Q: A phenylalanine on a loop sits among the residues that this 93-residue minibinder covers on MJ0282, an uncharacterized protein from Methanocaldococcus jannaschii.

The target is: MKMFHKIYFGDSVVKLTEEMVKSLENEIVFIATASKDGVPNVAAMRAIKVLDAEKGIVLIADNFMNKTLKNILENPKVALTTANCKDMPYQYKGTAEYYKEGEYLKIAEEVDKALKPDLKPKGAVVIKITEIYNLKSGPDAGKLIAKDE

The starting binder is: SMSPEEMYEILFERVGERSKDLDPDKGLMLIVIADQVFEELLEENPEFSEEDRKEAKKAMNEVFNELTKDFNKESNKYRKEWQKEKLLAPDKN

Backbone model:
Amino acid sequence: MKMFHKIYFGDSVVKLTEEMVKSLENEIVFIATASKDGVPNVAAMRAIKVLDAEKGIVLIADNFMNKTLKNILENPKVALTTANCKDMPYQYKGTAEYYKEGEYLKIAEEVDKALKPDLKPKGAVVIKITEIYNLKSGPDAGKLIAKDE
Amino acid sequence: SMSPEEMYEILFERVGERSKDLDPDKGLMLIVIADQVFEELLEENPEFSEEDRKEAKKAMNEVFNELTKDFNKESNKYRKEWQKEKLLAPDKN
């Protein structure tokens, strides 16, 4: 019965709703990163795919990353939001890893084909989302929606 | 009328000039600038035939590829430095 106790407590993951997946894959995403010394950077990205909505896994193709990638290599903590002038409902926080080869690079190549066929990604940033916050104005503004425990 | 070579030169100059001093990561902004410059060329030349429009699109793709070659060269320099600093994993054989 010991294995069933582990199963009952389940995965400590953050789930992305269908609305969140559509937003992340179809809107311009801003990614915030910081150096090891806390120097911030923000960049706009569009080559994004949600790999696993149930586990909160998101991929971004590395086409033109410079400061963003250097920061991730020094400090894996990232934040995401989307550019929706009418509605900006969520802030996502997570941890990033970078892959120069393998299956994630192949997925990044497929993401690029949908965006601009001549792009060739140098790698892929894979983010595990650990927190989601509400950004809609109103009484729930800023409230935590989900958190990885 | 405008030759494909003239299209390339105009597009290259305009995209290059508008993108030369971008300080943030250049990804989406380079794509946006290229699209804007392309649409401007079409608006300035309403007499373009269907074939002229195809040639302009082909020229813009060539300009974009050439500009990304410069980015890739510079990016490779940074990535080799990061490998020497052990921030980025070395290349596999």

What kind of evidence is there?

A: Every structure is computed, and every binding outcome is inferred from those models rather than measured. Each trial is compared with the parent sequence, the best design so far.

Q: Binder W82, on helix 3, rests against target N66, L69, K70 and L73, while binder L87, in the following loop, meets target K70, L73 and E74. What do W82D and L87Y do?

A: They give a predicted loss, and the binder cannot be placed reliably. Putting a charge against target leucines may be costly, but neither substitution is tested alone.

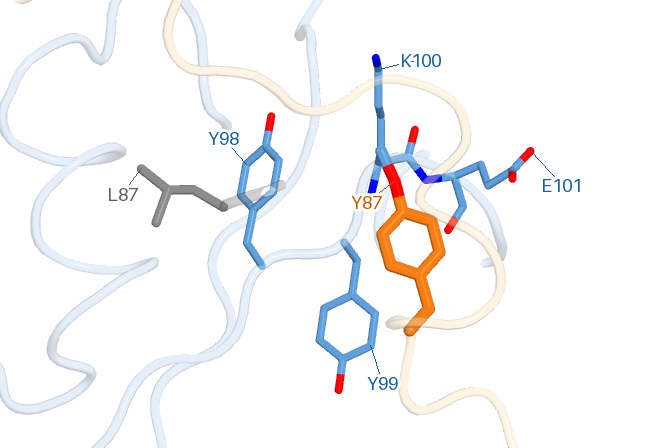
L87Y near target Y98, K100 and E101, with the old binder laid onto the new pose, the old side chain gray, the new one orange and target residues blue. Throughout, dashed lines are the polar contacts of just the one model drawn; only those that persist from model to model count as bonds in the text.

Q: On helix 2, binder L28 touches target I28 and A44. How does L28D fare?

A: The predicted gain is large, and this becomes the parent sequence. The binder shifts, and its D28 lies against target M45, hydrogen bonding to N63 and the backbone of R46 and A47. Binder M29 takes over the contact with target I28 and A44. Backbone NH groups suit a carboxylate, which probably explains the advantage over leucine.

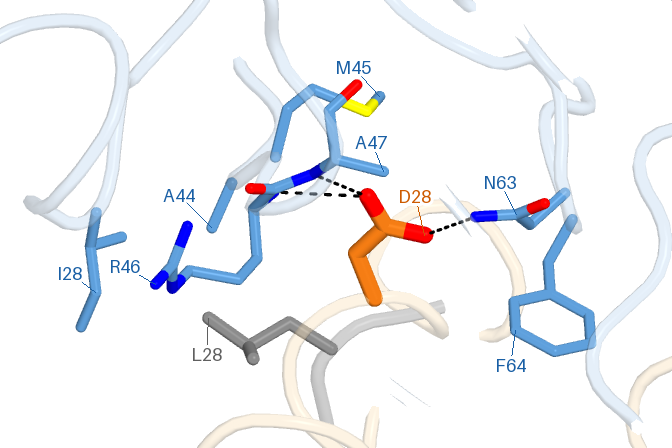
L28D among target M45, R46, A47 and N63.

Q: Binder loop residue D25 hydrogen bonds to target N41, T68 and the backbone of N66 through T68. What about D25Y?

A: It brings a large predicted loss. Tyrosine still touches target N66 and K67, but those hydrogen bonds vanish, the pose moves, and binder D28 loses target N63. This spot seems to need a compact hydrogen bond acceptor.

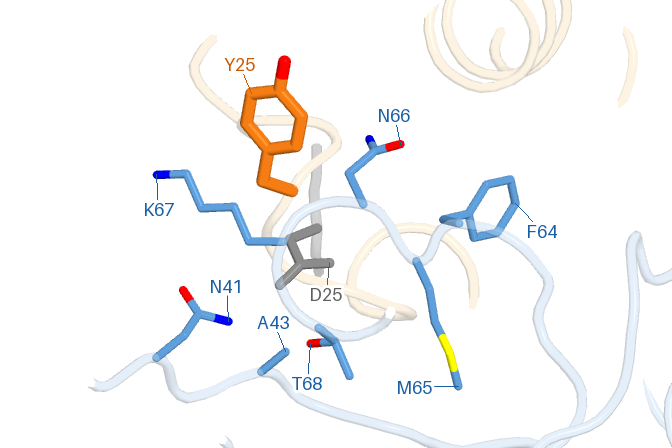
D25Y beside target N41, N66, K67 and T68.

Q: Binder M29 covers target I28 and A44, and binder N61, on helix 3, meets target P117. What follows from M29W with N61F?

A: A large loss is predicted, with no dependable pose. Either ring might crowd the interface, though the blame cannot be assigned.

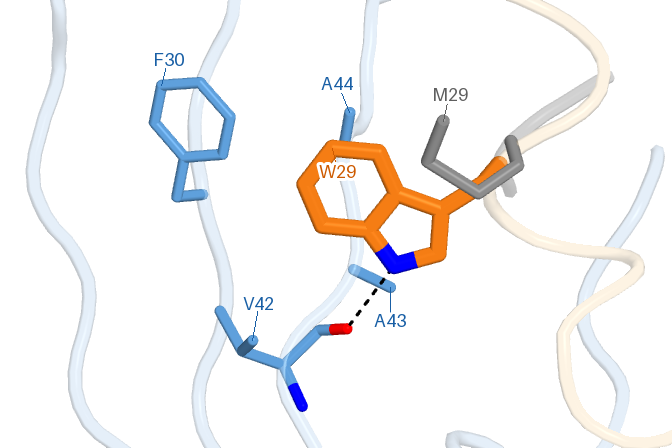
M29W near target F30, V42, A43 and A44, with the old binder overlaid on the new pose.

Q: Binder A34, on helix 2, only grazes target K116. And A34D?

A: This too is a large predicted loss, and the binder's placement becomes uncertain. So slight a contact does not explain it; aspartate may disturb the binder's own helix.

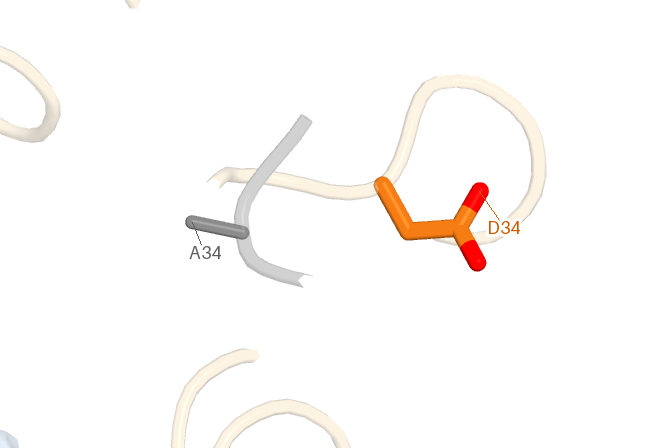
A34D with the old binder overlaid on the new pose and no target residue near enough to draw.

Q: On helix 3, binder S75 touches the target's loop phenylalanine, F64, and hydrogen bonds to its M65 backbone. What does S75Y change?

A: Predicted binding stays about level. Tyrosine bonds to target D62 and leans on M65 and K122, while binder I31 loses target L115 and L119. The changes may cancel, and serine stays.

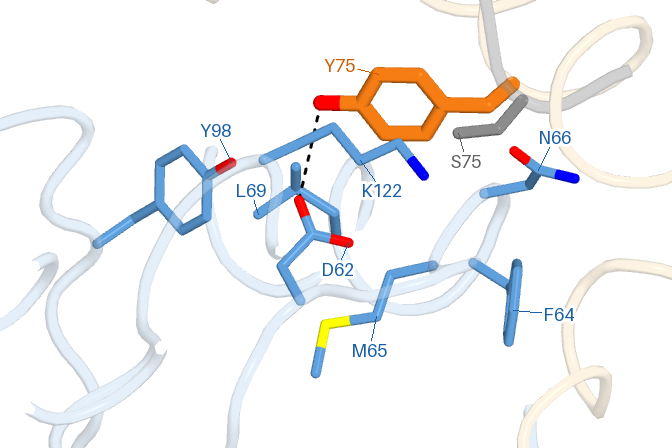
S75Y with target D62, F64, M65 and K122.

Q: Suppose that serine changes along with binder W82, now against target N66, L69 and K70. How do S75N and W82L do?

A: Together they yield a predicted gain, and both enter the parent sequence. Asparagine bonds to target N66 and the backbone of F64 and M65, while leucine keeps contact with L69 and K70. The added bonds or the smaller nonpolar side chain could be responsible.

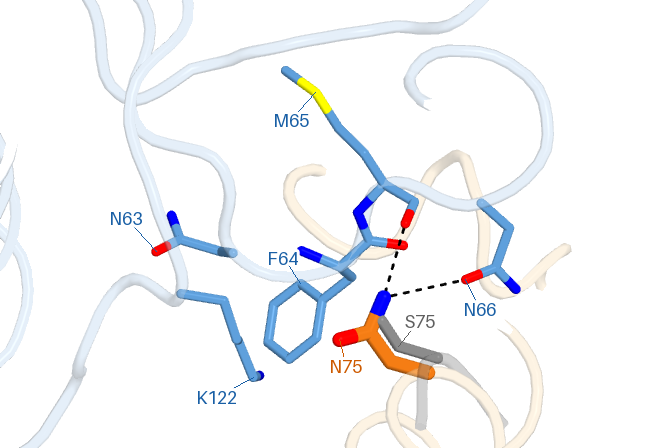
S75N beside target F64, M65 and N66.

Q: Binder loop residue K26 touches target A43. What if K26S comes with N75S, removing the asparagine that makes those bonds?

A: Another predicted gain results, and both are carried forward. Binder S26 hydrogen bonds to the target's A44 backbone, and binder S75 touches target F64 and K122 while keeping the M65 bond. A small side chain at 26 plausibly lets the loop settle closer, though its effect is not isolated.

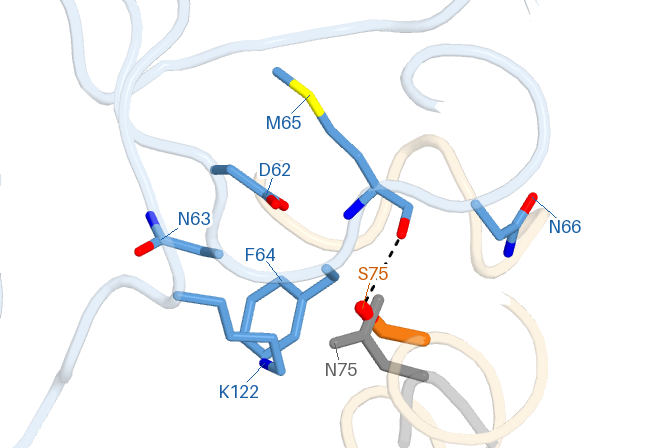
N75S beside target F64, M65 and K122.

Q: Binder S75 has those contacts, and binder D91, in the tail, forms a salt bridge with target K100. What of S75N with D91R?

A: The prediction hardly moves, so neither is kept. Asparagine regains the target's F64 backbone, and arginine bonds to its K100 backbone in place of the salt bridge, suggesting that this charge pair is dispensable.

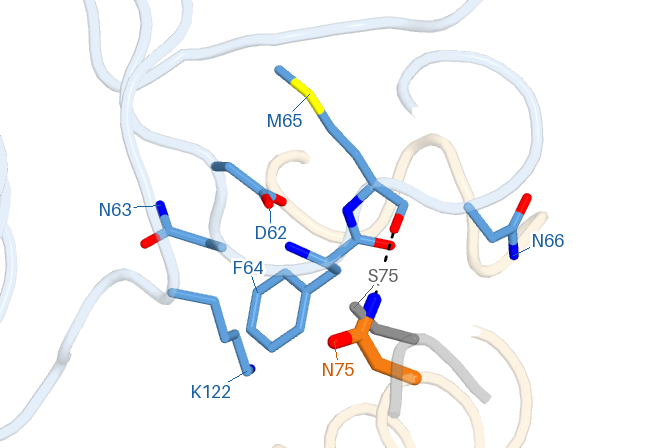
S75N near target N63, F64 and M65.

Q: Binder S26 bonds to target A44, and binder Y78, on helix 3, lies along target N66 and K67. Where do S26Q and Y78V lead?

A: To a predicted loss. Glutamine bonds to the target backbone at V42 and A44, valine reaches only N66, and binder D23 loses its salt bridge with target K67. The longer glutamine may unsettle the loop despite its hydrogen bonds.

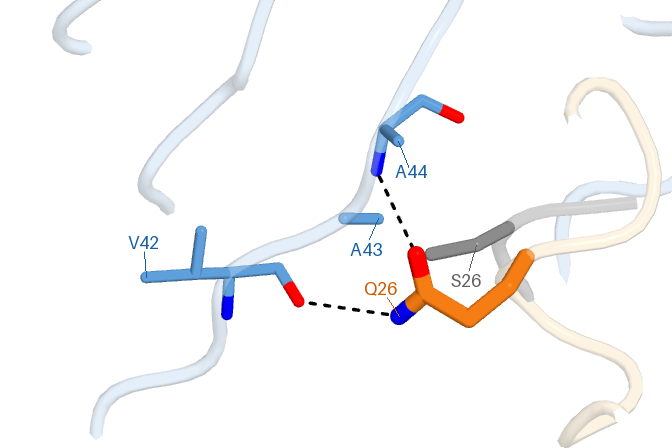
S26Q with target V42, A43 and A44.

Q: And Y78F alone, at that same contact with target N66 and K67?

A: Predicted binding is essentially unchanged, and the parent sequence stands. Phenylalanine keeps both contacts and reaches target K70, so the hydroxyl appears unnecessary.

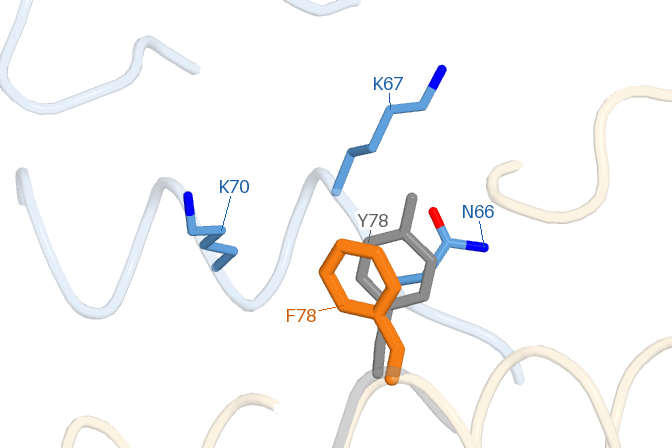
Y78F against target N66, K67 and K70.

Q: Binder N72, on helix 3, touches target F64 and hydrogen bonds to K122. How does N72D do alongside Y78V?

A: The result is a predicted tie, and neither is adopted. Aspartate forms a salt bridge with target K122, and valine again touches only N66. Either valine costs little, implicating S26Q in the earlier loss, or the salt bridge compensates.

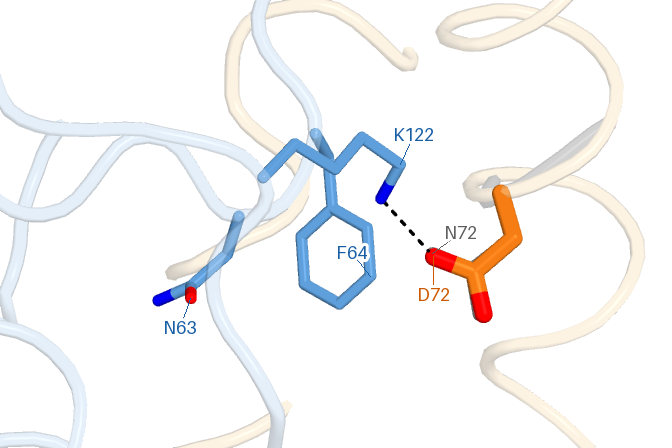
N72D near target F64 and K122.

Q: Binder L82 rests on target L69 and K70, and binder L87 on target L73 and E74. What happens with L82Y and L87E?

A: The models predict a loss. Tyrosine moves to target L73, and glutamate finds no lasting partner. An acid probably suits the surface of target L73 and E74 poorly, although the tyrosine may contribute.

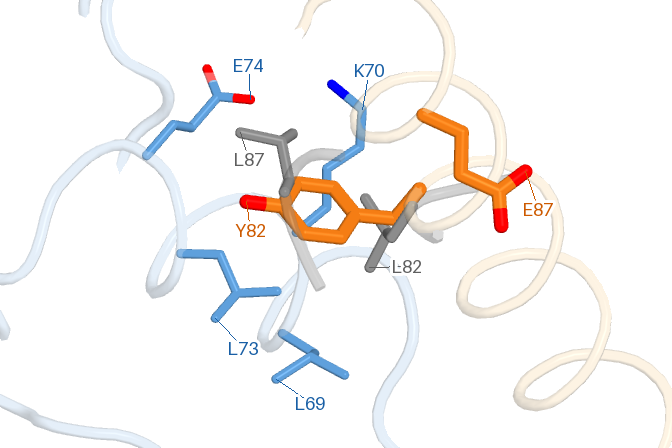
L82Y and L87E by target L69, K70, L73 and E74.

Q: Binder T68 and S75 both meet target F64 from helix 3. What about T68R with S75N?

A: Neither gain nor loss is predicted, so the parent sequence remains. Arginine adds target L119 and a bond to the D118 backbone, and asparagine bonds to K122 and the F64 and M65 backbone. Binder N72 loses target F64 and K122, perhaps offsetting these additions.

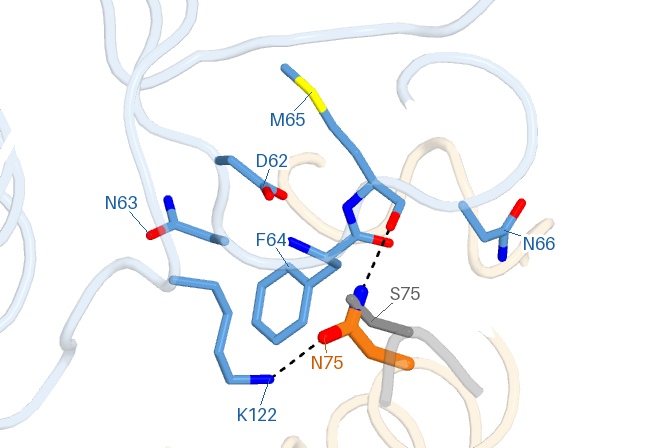
S75N among target F64, M65 and K122.

Q: On helix 2, binder V32 touches target I28 and R46, and binder D35 forms a salt bridge with target K116. How do V32E and D35W fare?

A: They produce a predicted loss. Glutamate keeps valine's contacts and pairs with target R46, but tryptophan makes no consistent contact. The new salt bridge may not repay losing the old one and placing a charge beside target I28.

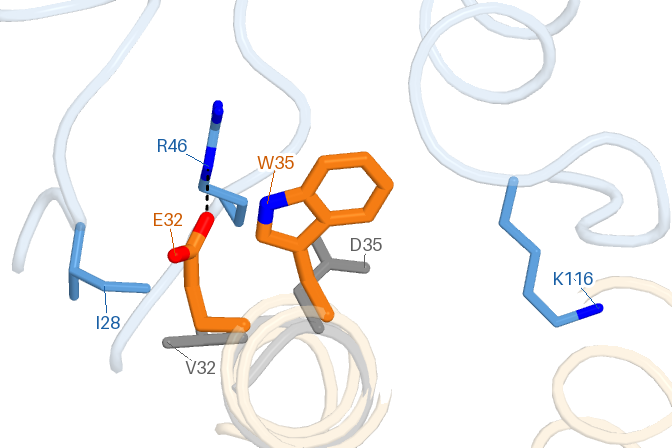
V32E and D35W with target I28, R46 and K116.

Q: Which design ranks highest overall?

A: The one carrying K26S, L28D and W82L, a large predicted gain over the start with a confidently modelled interface.

Its sequence is: SMSPEEMYEILFERVGERSKDLDPDSGDMLIVIADQVFEELLEENPEFSEEDRKEAKKAMNEVFNELTKDFNKESNKYRKELQKEKLLAPDKN

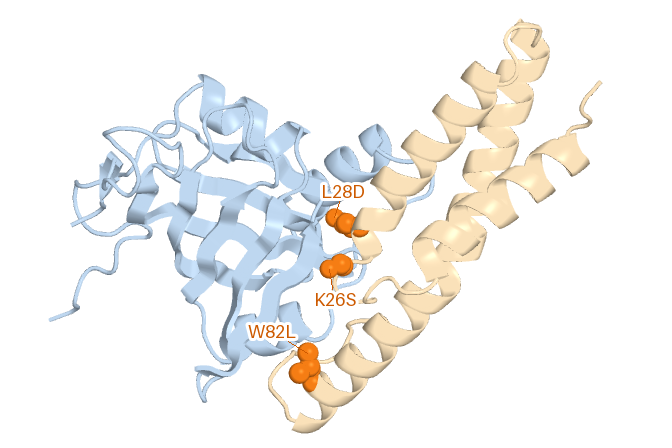
The whole final complex, with the target pale blue, the binder pale orange and side chains that differ from the start as orange spheres.

Q: What does this target want from a binder?

A: The predictions favor short polar side chains that bond to its backbone, above all aspartate at binder positions 25 and 28, each supported by a single substitution. Paired substitutions point less firmly to serine at 26, aspartate at 35 facing target K116, and moderately sized nonpolar residues at binder 29, 32, 82 and 87.

Binder helix 3 covers target F64 and N66 and is more tolerant, accepting serine, asparagine or tyrosine at 75 and tyrosine or phenylalanine at 78. The predictions disfavor tyrosine at binder 25 and aspartate at 34, along with combinations that put large rings at 29 and 61 or an acid at 32, 82 or 87.